The target is a MerR family transcriptional regulator from Bacillales.

Target sequence: MFTIGQVAKEVGLNIGAVRFYESRGLLEPAARDEHNNRLYTNQEIKWLIFIKCLRETGMSVQEIKKYRNLVNVGTSTLPERIELIQNQKQKLLDEIEEKKSQLIHLDNKLERYFRGENY

Starting minibinder sequence: SEELRRILEEARELEKYGLVGGTPFANDDPDTLREQAEAQSDDMPPEARALLQSIVDRLLERKRRAAQ

Modelled complex:
Amino acid sequence: MFTIGQVAKEVGLNIGAVRFYESRGLLEPAARDEHNNRLYTNQEIKWLIFIKCLRETGMSVQEIKKYRNLVNVGTSTLPERIELIQNQKQKLLDEIEEKKSQLIHLDNKLERYFRGENY
Amino acid sequence: SEELRRILEEARELEKYGLVGGTPFANDDPDTLREQAEAQSDDMPPEARALLQSIVDRLLERKRRAAQ
Repeated sequence: MFTIGQVAKEVGLNIGAVRFYESRGLLEPAARDEHNNRLYTNQEIKWLIFIKCLRETGMSVQEIKKYRNLVNVGTSTLPERIELIQNQKQKLLDEIEEKKSQLIHLDNKLERYFRGENY
Repeated sequence: SEELRRILEEARELEKYGLVGGTPFANDDPDTLREQAEAQSDDMPPEARALLQSIVDRLLERKRRAAQ
């Protein structure tokens, strides 16, 4: 089992972020030791990595809470969970396409310079 | 927008202090933005705390403009 500091380091979050997600009901420790210290397993690490991914794509804390609640209900919510992840995937694909467009503009500018053109 | 892009680039500078890239996001409500920043600031040096507060202030201002 892992301490909060070990989990934060493993996932690449600060301890305050892990505590914040716990306070918002997105995370629970797997156990507590005899000193009441929070203990976590690999399962919480994998879940935090997924939270971090969802946050990086712009998903709000409230939306992640909704996703977790759907998971807790069970398999009947699988279509809703799939739709949620597909929407997040589409947002990421749109960002990638925007970056590709920007790259094309830079490539075109470089090609004009290599031909000896000036602005 | 260029303003949001710059805010998110500055937020990425805080990733080495454990801030999730591009967080706090404009998609969080104002109370969530403030609460998350308060929770994470204790683990940061003063310069990083100041940058985080600047990011949060600018995101909150953008939300106020969008609500008008």

All structures and outcomes here come from computed predictions, not from measurements of binding.

## Variant 1: Ala39→Tyr

Ala39→Tyr, in the binder's third helix, is expected to give a stronger binder than the starting design. Alanine only grazes target Gly16 and Phe20, whereas tyrosine lies against Gly16, Arg19, Phe20 and Ser23. Its broad ring probably fills the space that glycine leaves open on this target helix, outweighing a lost hydrogen bond from binder Asp43 to the target's Ile15 backbone. This variant becomes the reference, the design on which further mutations are made and judged.

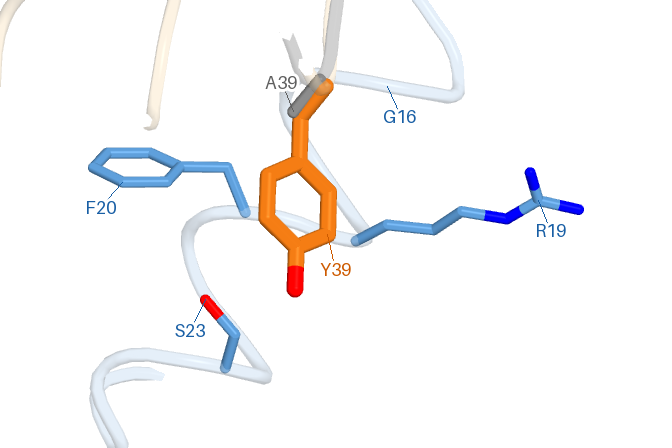
Ala39→Tyr, with the old side chain in gray, the new one in orange, and target Gly16, Arg19, Phe20 and Ser23 in blue. Each close-up shows one of several predicted models, with close polar atoms joined by dashes; some don't hold up in repeat predictions, and the text doesn't count them.

## Variant 2: Thr23→Pro

Thr23→Pro, in the second helix, leaves predicted binding about the same, so the reference stays. Threonine rests against target Gly58, which proline hardly reaches, while binder Gln40 gains contact with target Gly16. These changes may be minor or may offset each other.

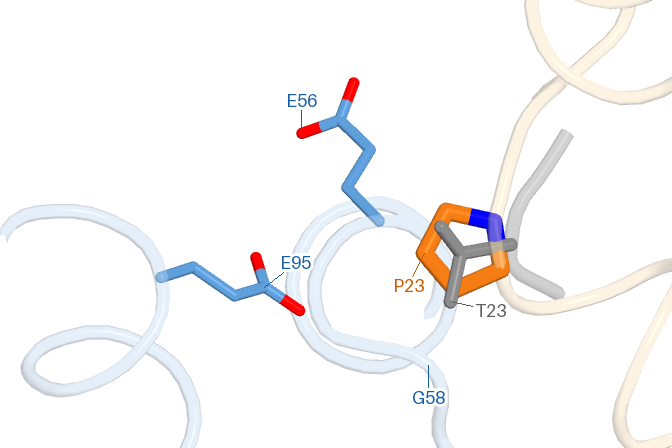
Thr23→Pro with target Glu56, Gly58 and Glu95.

## Variant 3: Tyr39→Glu

With Tyr39→Glu, the design is expected to be a far weaker binder and is dropped. It cannot be placed reliably on the target. Although glutamate might seem a good partner for target Arg19, it probably cannot replace the ring's broad packing surface.

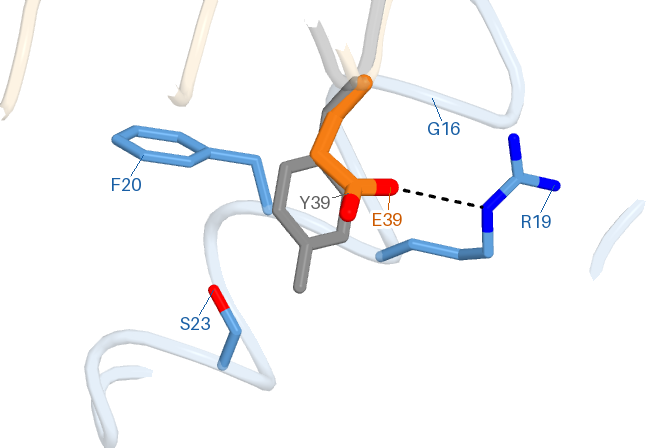
Tyr39→Glu with target Gly16, Arg19, Phe20 and Ser23.

## Variant 4: Phe25→Leu

Phe25→Leu, in the second helix, is expected to bind much like the reference and is not kept. Phenylalanine only brushes target Arg55, and leucine makes no lasting contact, so there seems to be little to lose.

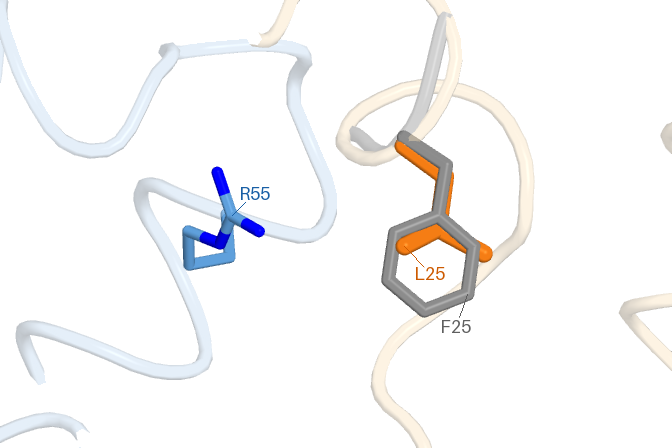
Phe25→Leu with target Arg55.

## Variant 5: Gly18→Ser

The loop mutation Gly18→Ser makes no real difference to predicted binding and is set aside. Glycine's main-chain hydrogen bond to the backbone of target Asn14 disappears, while binder Asp28 gains contact with target Ser60. That hydrogen bond appears dispensable.

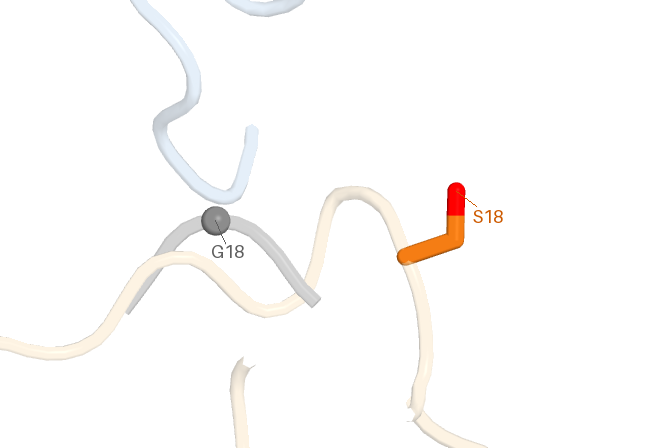
Gly18→Ser, with the old binder overlaid on the new pose and no target residue near enough to draw.

## Variant 6: Gln40→Trp

Gln40→Trp, in the third helix, is expected to yield neither a stronger nor a weaker binder, and the reference stands. Tryptophan still touches target Ala17 but gives up the packing and backbone hydrogen bond with Asn14. A new salt bridge between binder Asp42 and target Arg19 may compensate.

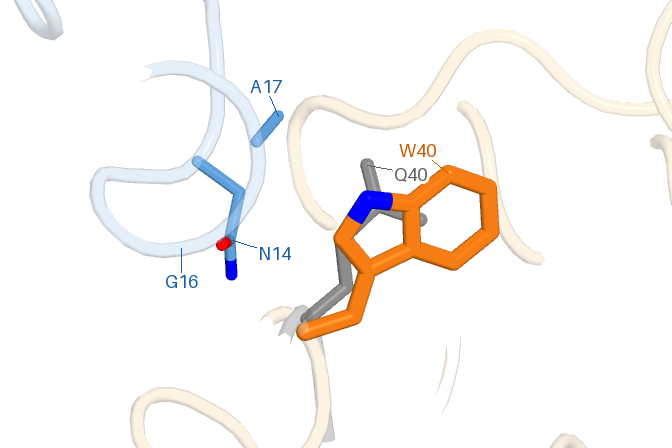
Gln40→Trp with target Asn14, Gly16 and Ala17.

## Variant 7: Thr32→Asn

A weaker binder is expected from Thr32→Asn, in the third helix, so threonine stays. It hydrogen-bonds to target Arg24 and nestles against Arg24 and Val61, whereas asparagine retains only Val61. Threonine's hydroxyl and methyl groups probably suit this partly polar, partly greasy spot, and contacts gained by binder Gln40 and Asp43 do not make up the loss.

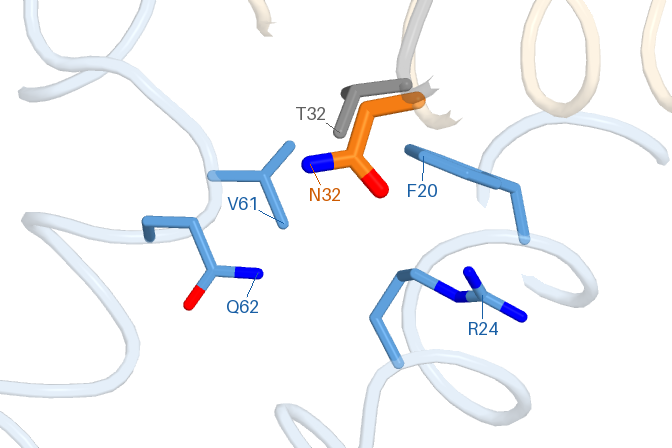
Thr32→Asn with target Phe20, Arg24, Val61 and Gln62.

## Variant 8: Glu35→Trp

Glu35→Trp, also in the third helix, is expected to make a much weaker binder and is discarded. Glutamate lies against target Phe20, hydrogen-bonds to Ser23 and forms a salt bridge with Arg24. The variant has no dependable bound structure, plausibly because tryptophan adds bulk while removing the charge pairing.

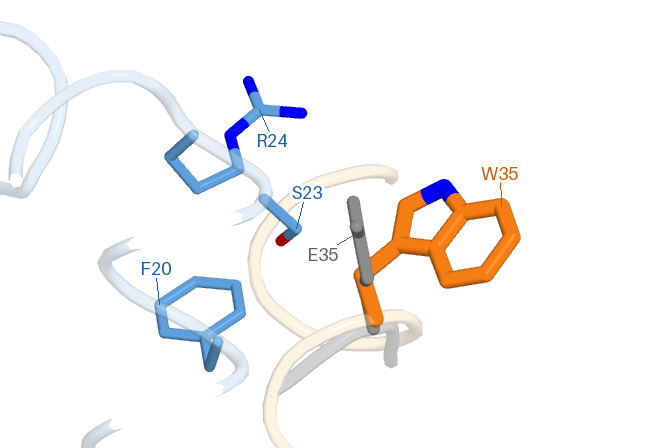
Glu35→Trp with target Phe20, Ser23 and Arg24.

## Variant 9: Tyr39→Ile

The Tyr39→Ile variant is expected to be a far weaker binder and is not retained. Isoleucine reaches target Arg19 and Phe20 but misses Gly16 and Ser23. Nearby contacts also rearrange, with binder Thr32 losing its packing against target Arg24, and binder Glu35 its packing against Phe20. Hydrophobicity alone seems a poor substitute for a long, flat ring.

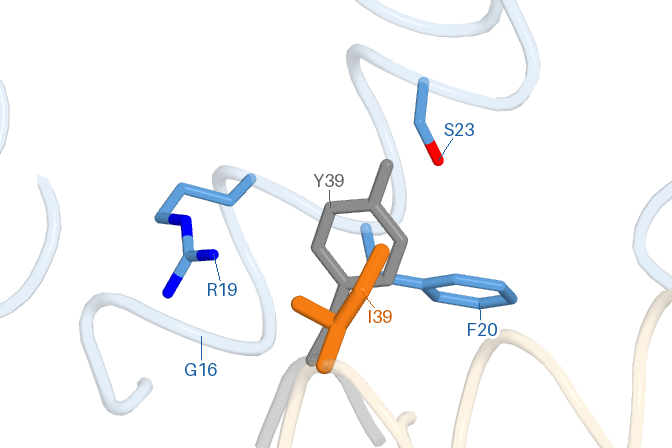
Tyr39→Ile with target Gly16, Arg19, Phe20 and Ser23.

## Variant 10: Arg5→Asn

Predicted binding is essentially unchanged by Arg5→Asn, in the first helix, and arginine stays. Neither residue engages the target consistently. Binder Asp43 regains its hydrogen bond to the target's Ile15 backbone, without evident benefit.

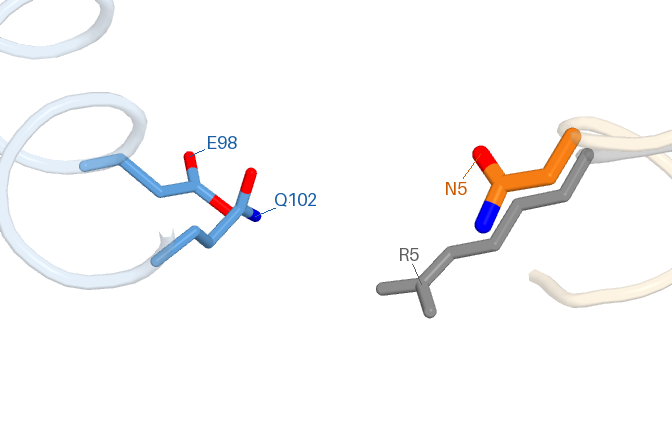
Arg5→Asn with target Glu98 and Gln102.

## Variant 11: Phe25→Trp

Phe25→Trp is expected to produce a stronger binder, and it joins Tyr39 in the new reference. The contacts do not explain why: phenylalanine skims target Arg55, and tryptophan has no persistent target contact. The bond from binder Asp43 to target Ile15 returns, but it also did so in variant 10 with no gain.

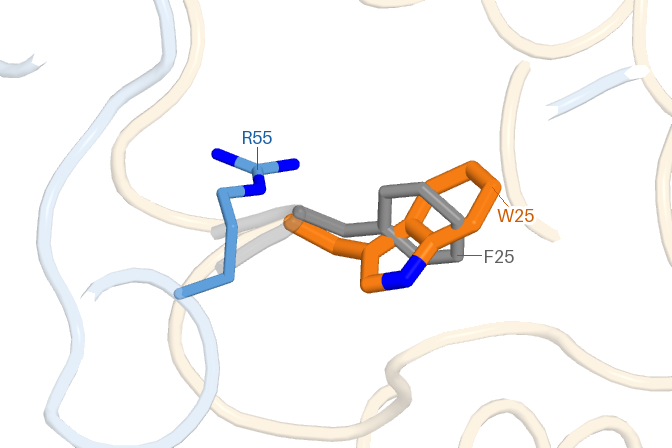
Phe25→Trp with target Arg55.

## Variant 12: Gln40→Arg

With Gln40→Arg, a far weaker binder is expected, and the reference is kept. Glutamine touches target Ala17 and bonds to Asn14 through its backbone, while arginine only grazes Asn14 and Gly16. Binder Asp43 also loses its hydrogen bond to the Gly16 backbone. Since bulky tryptophan is tolerated here, the likelier problem is positive charge near the start of a target helix that also carries Arg19.

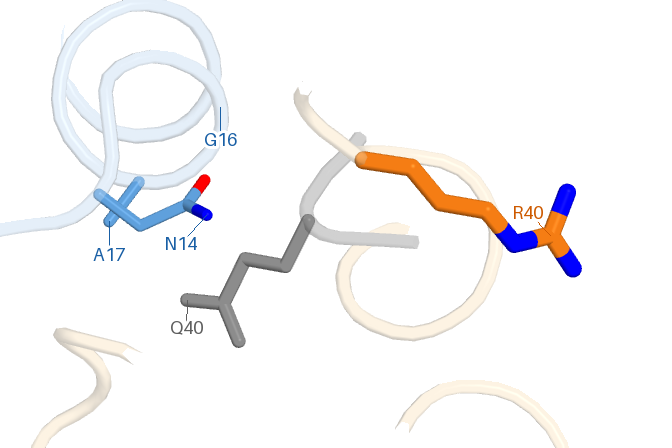
Gln40→Arg with target Asn14, Gly16 and Ala17.

## Variant 13: Val20→Asp

The loop mutation Val20→Asp is expected to give a weaker binder and is left behind. Valine sits against target Arg55 and Glu56. Aspartate loses Glu56 but touches target Leu13, hydrogen-bonds to Tyr21 and forms a salt bridge with Arg55. These bonds may not repay the cost of stripping water from a charged group, and binder Glu35 also loses its bond to target Ser23.

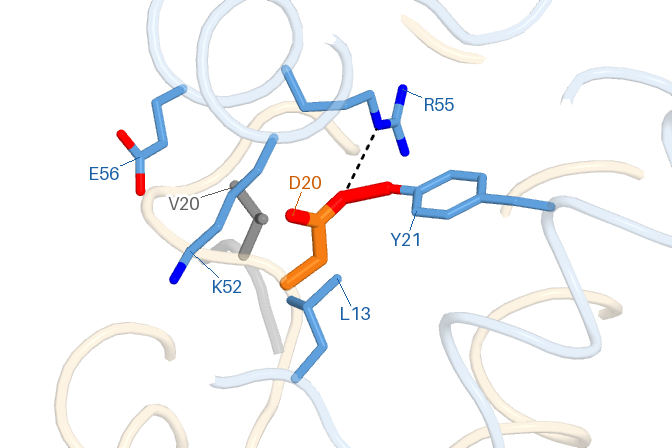
Val20→Asp with target Leu13, Tyr21, Lys52, Arg55 and Glu56.

## Variant 14: Gln40→Glu

Gln40→Glu is expected to bind about as well as the reference and is not adopted. Glutamate keeps the contact with target Ala17 and packs against Asn14, bonding to it by side chain instead of backbone. Binder Glu35 loses its bond to target Ser23. Tolerance of an acid fits the idea that this spot disfavors positive charge.

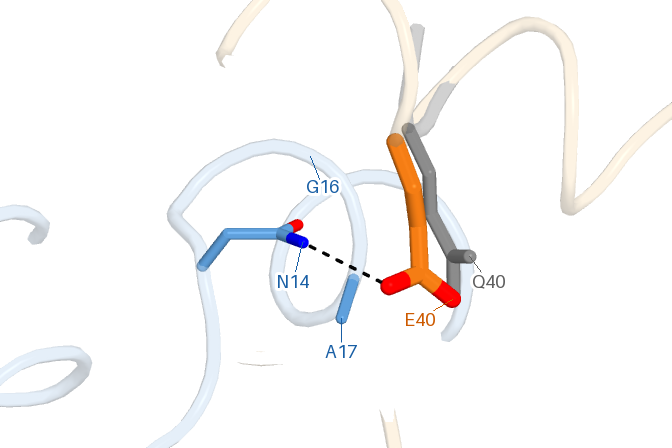
Gln40→Glu with target Asn14, Gly16 and Ala17.

## Variant 15: Asp28→Pro

Asp28→Pro, in the loop before the third helix, is expected to be a much weaker binder and is rejected. Aspartate forms a salt bridge with target Arg55 and a hydrogen bond to the Val61 backbone. Proline's side chain can do neither and may distort the loop, which could explain why no reliable bound arrangement emerges.

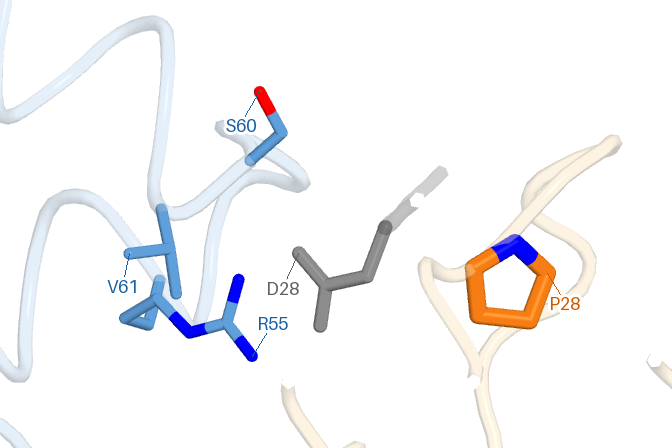
Asp28→Pro, overlaid on the earlier design's pose, with target Arg55, Ser60 and Val61.

## Variant 16: Tyr39→Ile

Made this time with Trp25 present, Tyr39→Ile is expected to yield a weaker binder, so tyrosine remains. Isoleucine again holds target Arg19 and Phe20 while missing Gly16 and Ser23. Hydrogen bonds from binder Gln36 to target Arg55 and from binder Gln40 to target Asn14 also vanish. The repeat supports the inference that tyrosine's reach matters.

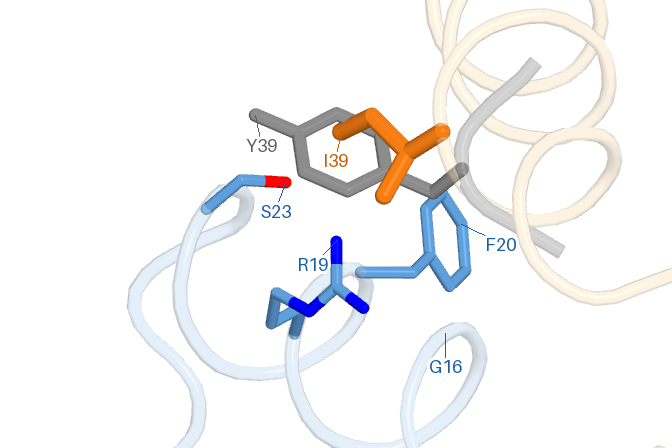
Tyr39→Ile with target Gly16, Arg19, Phe20 and Ser23.

## Variant 17: Asp43→Asn

A comparable binder is expected from Asp43→Asn, in the loop after the third helix, and the reference is unchanged. Aspartate touches target Asn14 and hydrogen-bonds to the backbones of Ile15 and Gly16, while asparagine makes only glancing contact with them. Those bonds may contribute little, or new packing between binder Thr32 and target Phe20 may offset them.

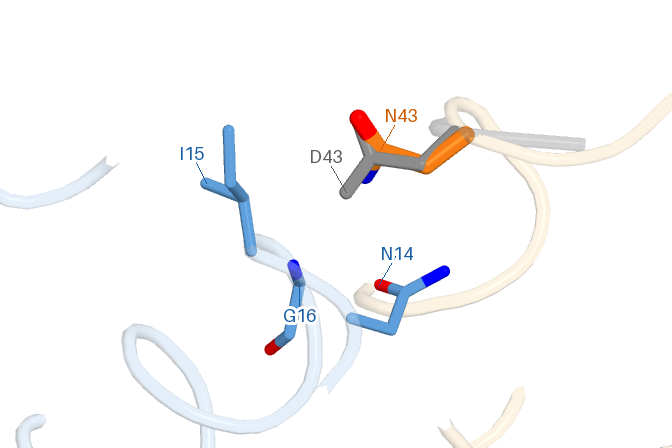
Asp43→Asn with target Asn14, Ile15 and Gly16.

## Variant 18: Pro24→Gly

With Pro24→Gly, in the second helix, the design is expected to be a stronger binder and becomes the reference. Proline rests against target Arg55 and Gly58, whereas glycine's main chain hydrogen-bonds to both the backbone and side chain of Arg55. Removing the ring frees an amide hydrogen and probably lets the chain approach more closely. Binder Val20 also trades contact with target Arg55 for Leu13.

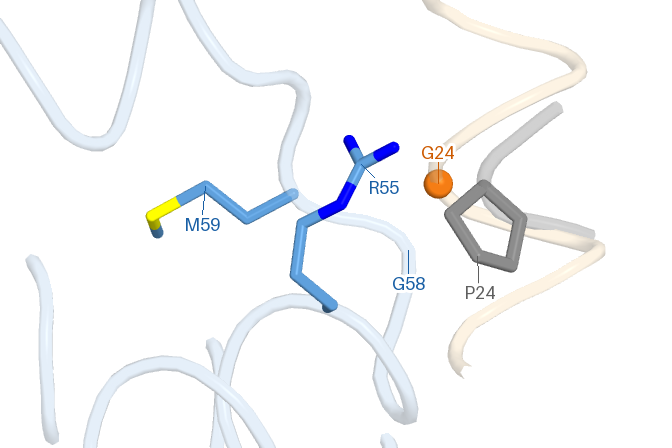
Pro24→Gly with target Arg55, Gly58 and Met59.

## Variant 19: Asp28→Glu

Asp28→Glu is expected to make a far weaker binder and is not carried forward. Glutamate preserves the salt bridge with target Arg55 and the bond to the Val61 backbone, and adds packing against Ser60 and Val61. However, binder Gly24 loses its bond to the Arg55 side chain. The longer acid may displace that arginine, though the contacts only partly explain so large a drop.

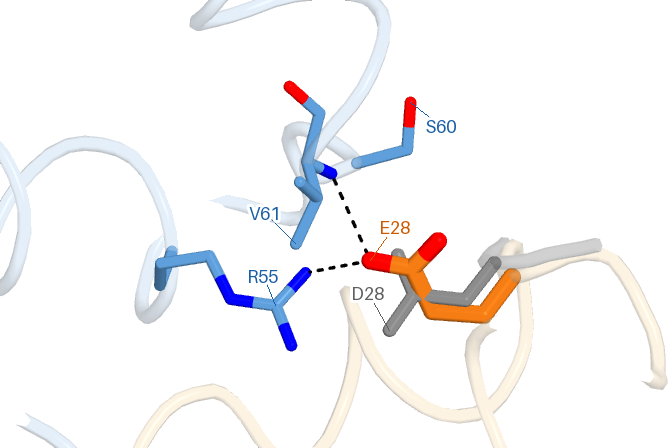
Asp28→Glu with target Arg55, Ser60 and Val61.

## The final design

The best design is variant 18, carrying Pro24→Gly/Phe25→Trp/Ala39→Tyr. It is expected to be a far stronger binder than the starting design, and its interface is predicted with confidence.

Final sequence: SEELRRILEEARELEKYGLVGGTGWANDDPDTLREQAEYQSDDMPPEARALLQSIVDRLLERKRRAAQ

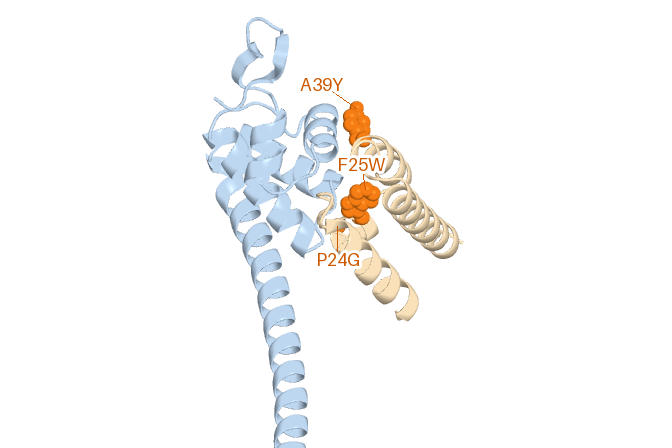
The final complex, with the target in pale blue, the binder in pale orange and the side chains changed from the start as orange spheres.

## What this target wants

Along the target helix spanning Gly16 to Arg24, the predictions favor a large aromatic residue at binder position 39, with tyrosine preferred over alanine, isoleucine and glutamate. They also favor the binder's small, hydroxyl-bearing Thr32 and acidic Glu35 facing target Arg24. Binder Gln36 links target Phe20 and Arg55, though no variant tests it.

Around target Arg55 and Val61, the predictions favor a short acid at binder position 28, glycine at 24 for backbone hydrogen bonding, and nonpolar valine over aspartate at 20. Tryptophan is preferred at 25 for reasons the contacts do not reveal.

Binder positions 5, 18, 23 and 43 tolerate the substitutions tried, and 40 accepts glutamine, glutamate or tryptophan. The changes predicted to be worth avoiding include arginine at 40, tryptophan at 35, asparagine at 32, and proline or even the closely related glutamate at 28.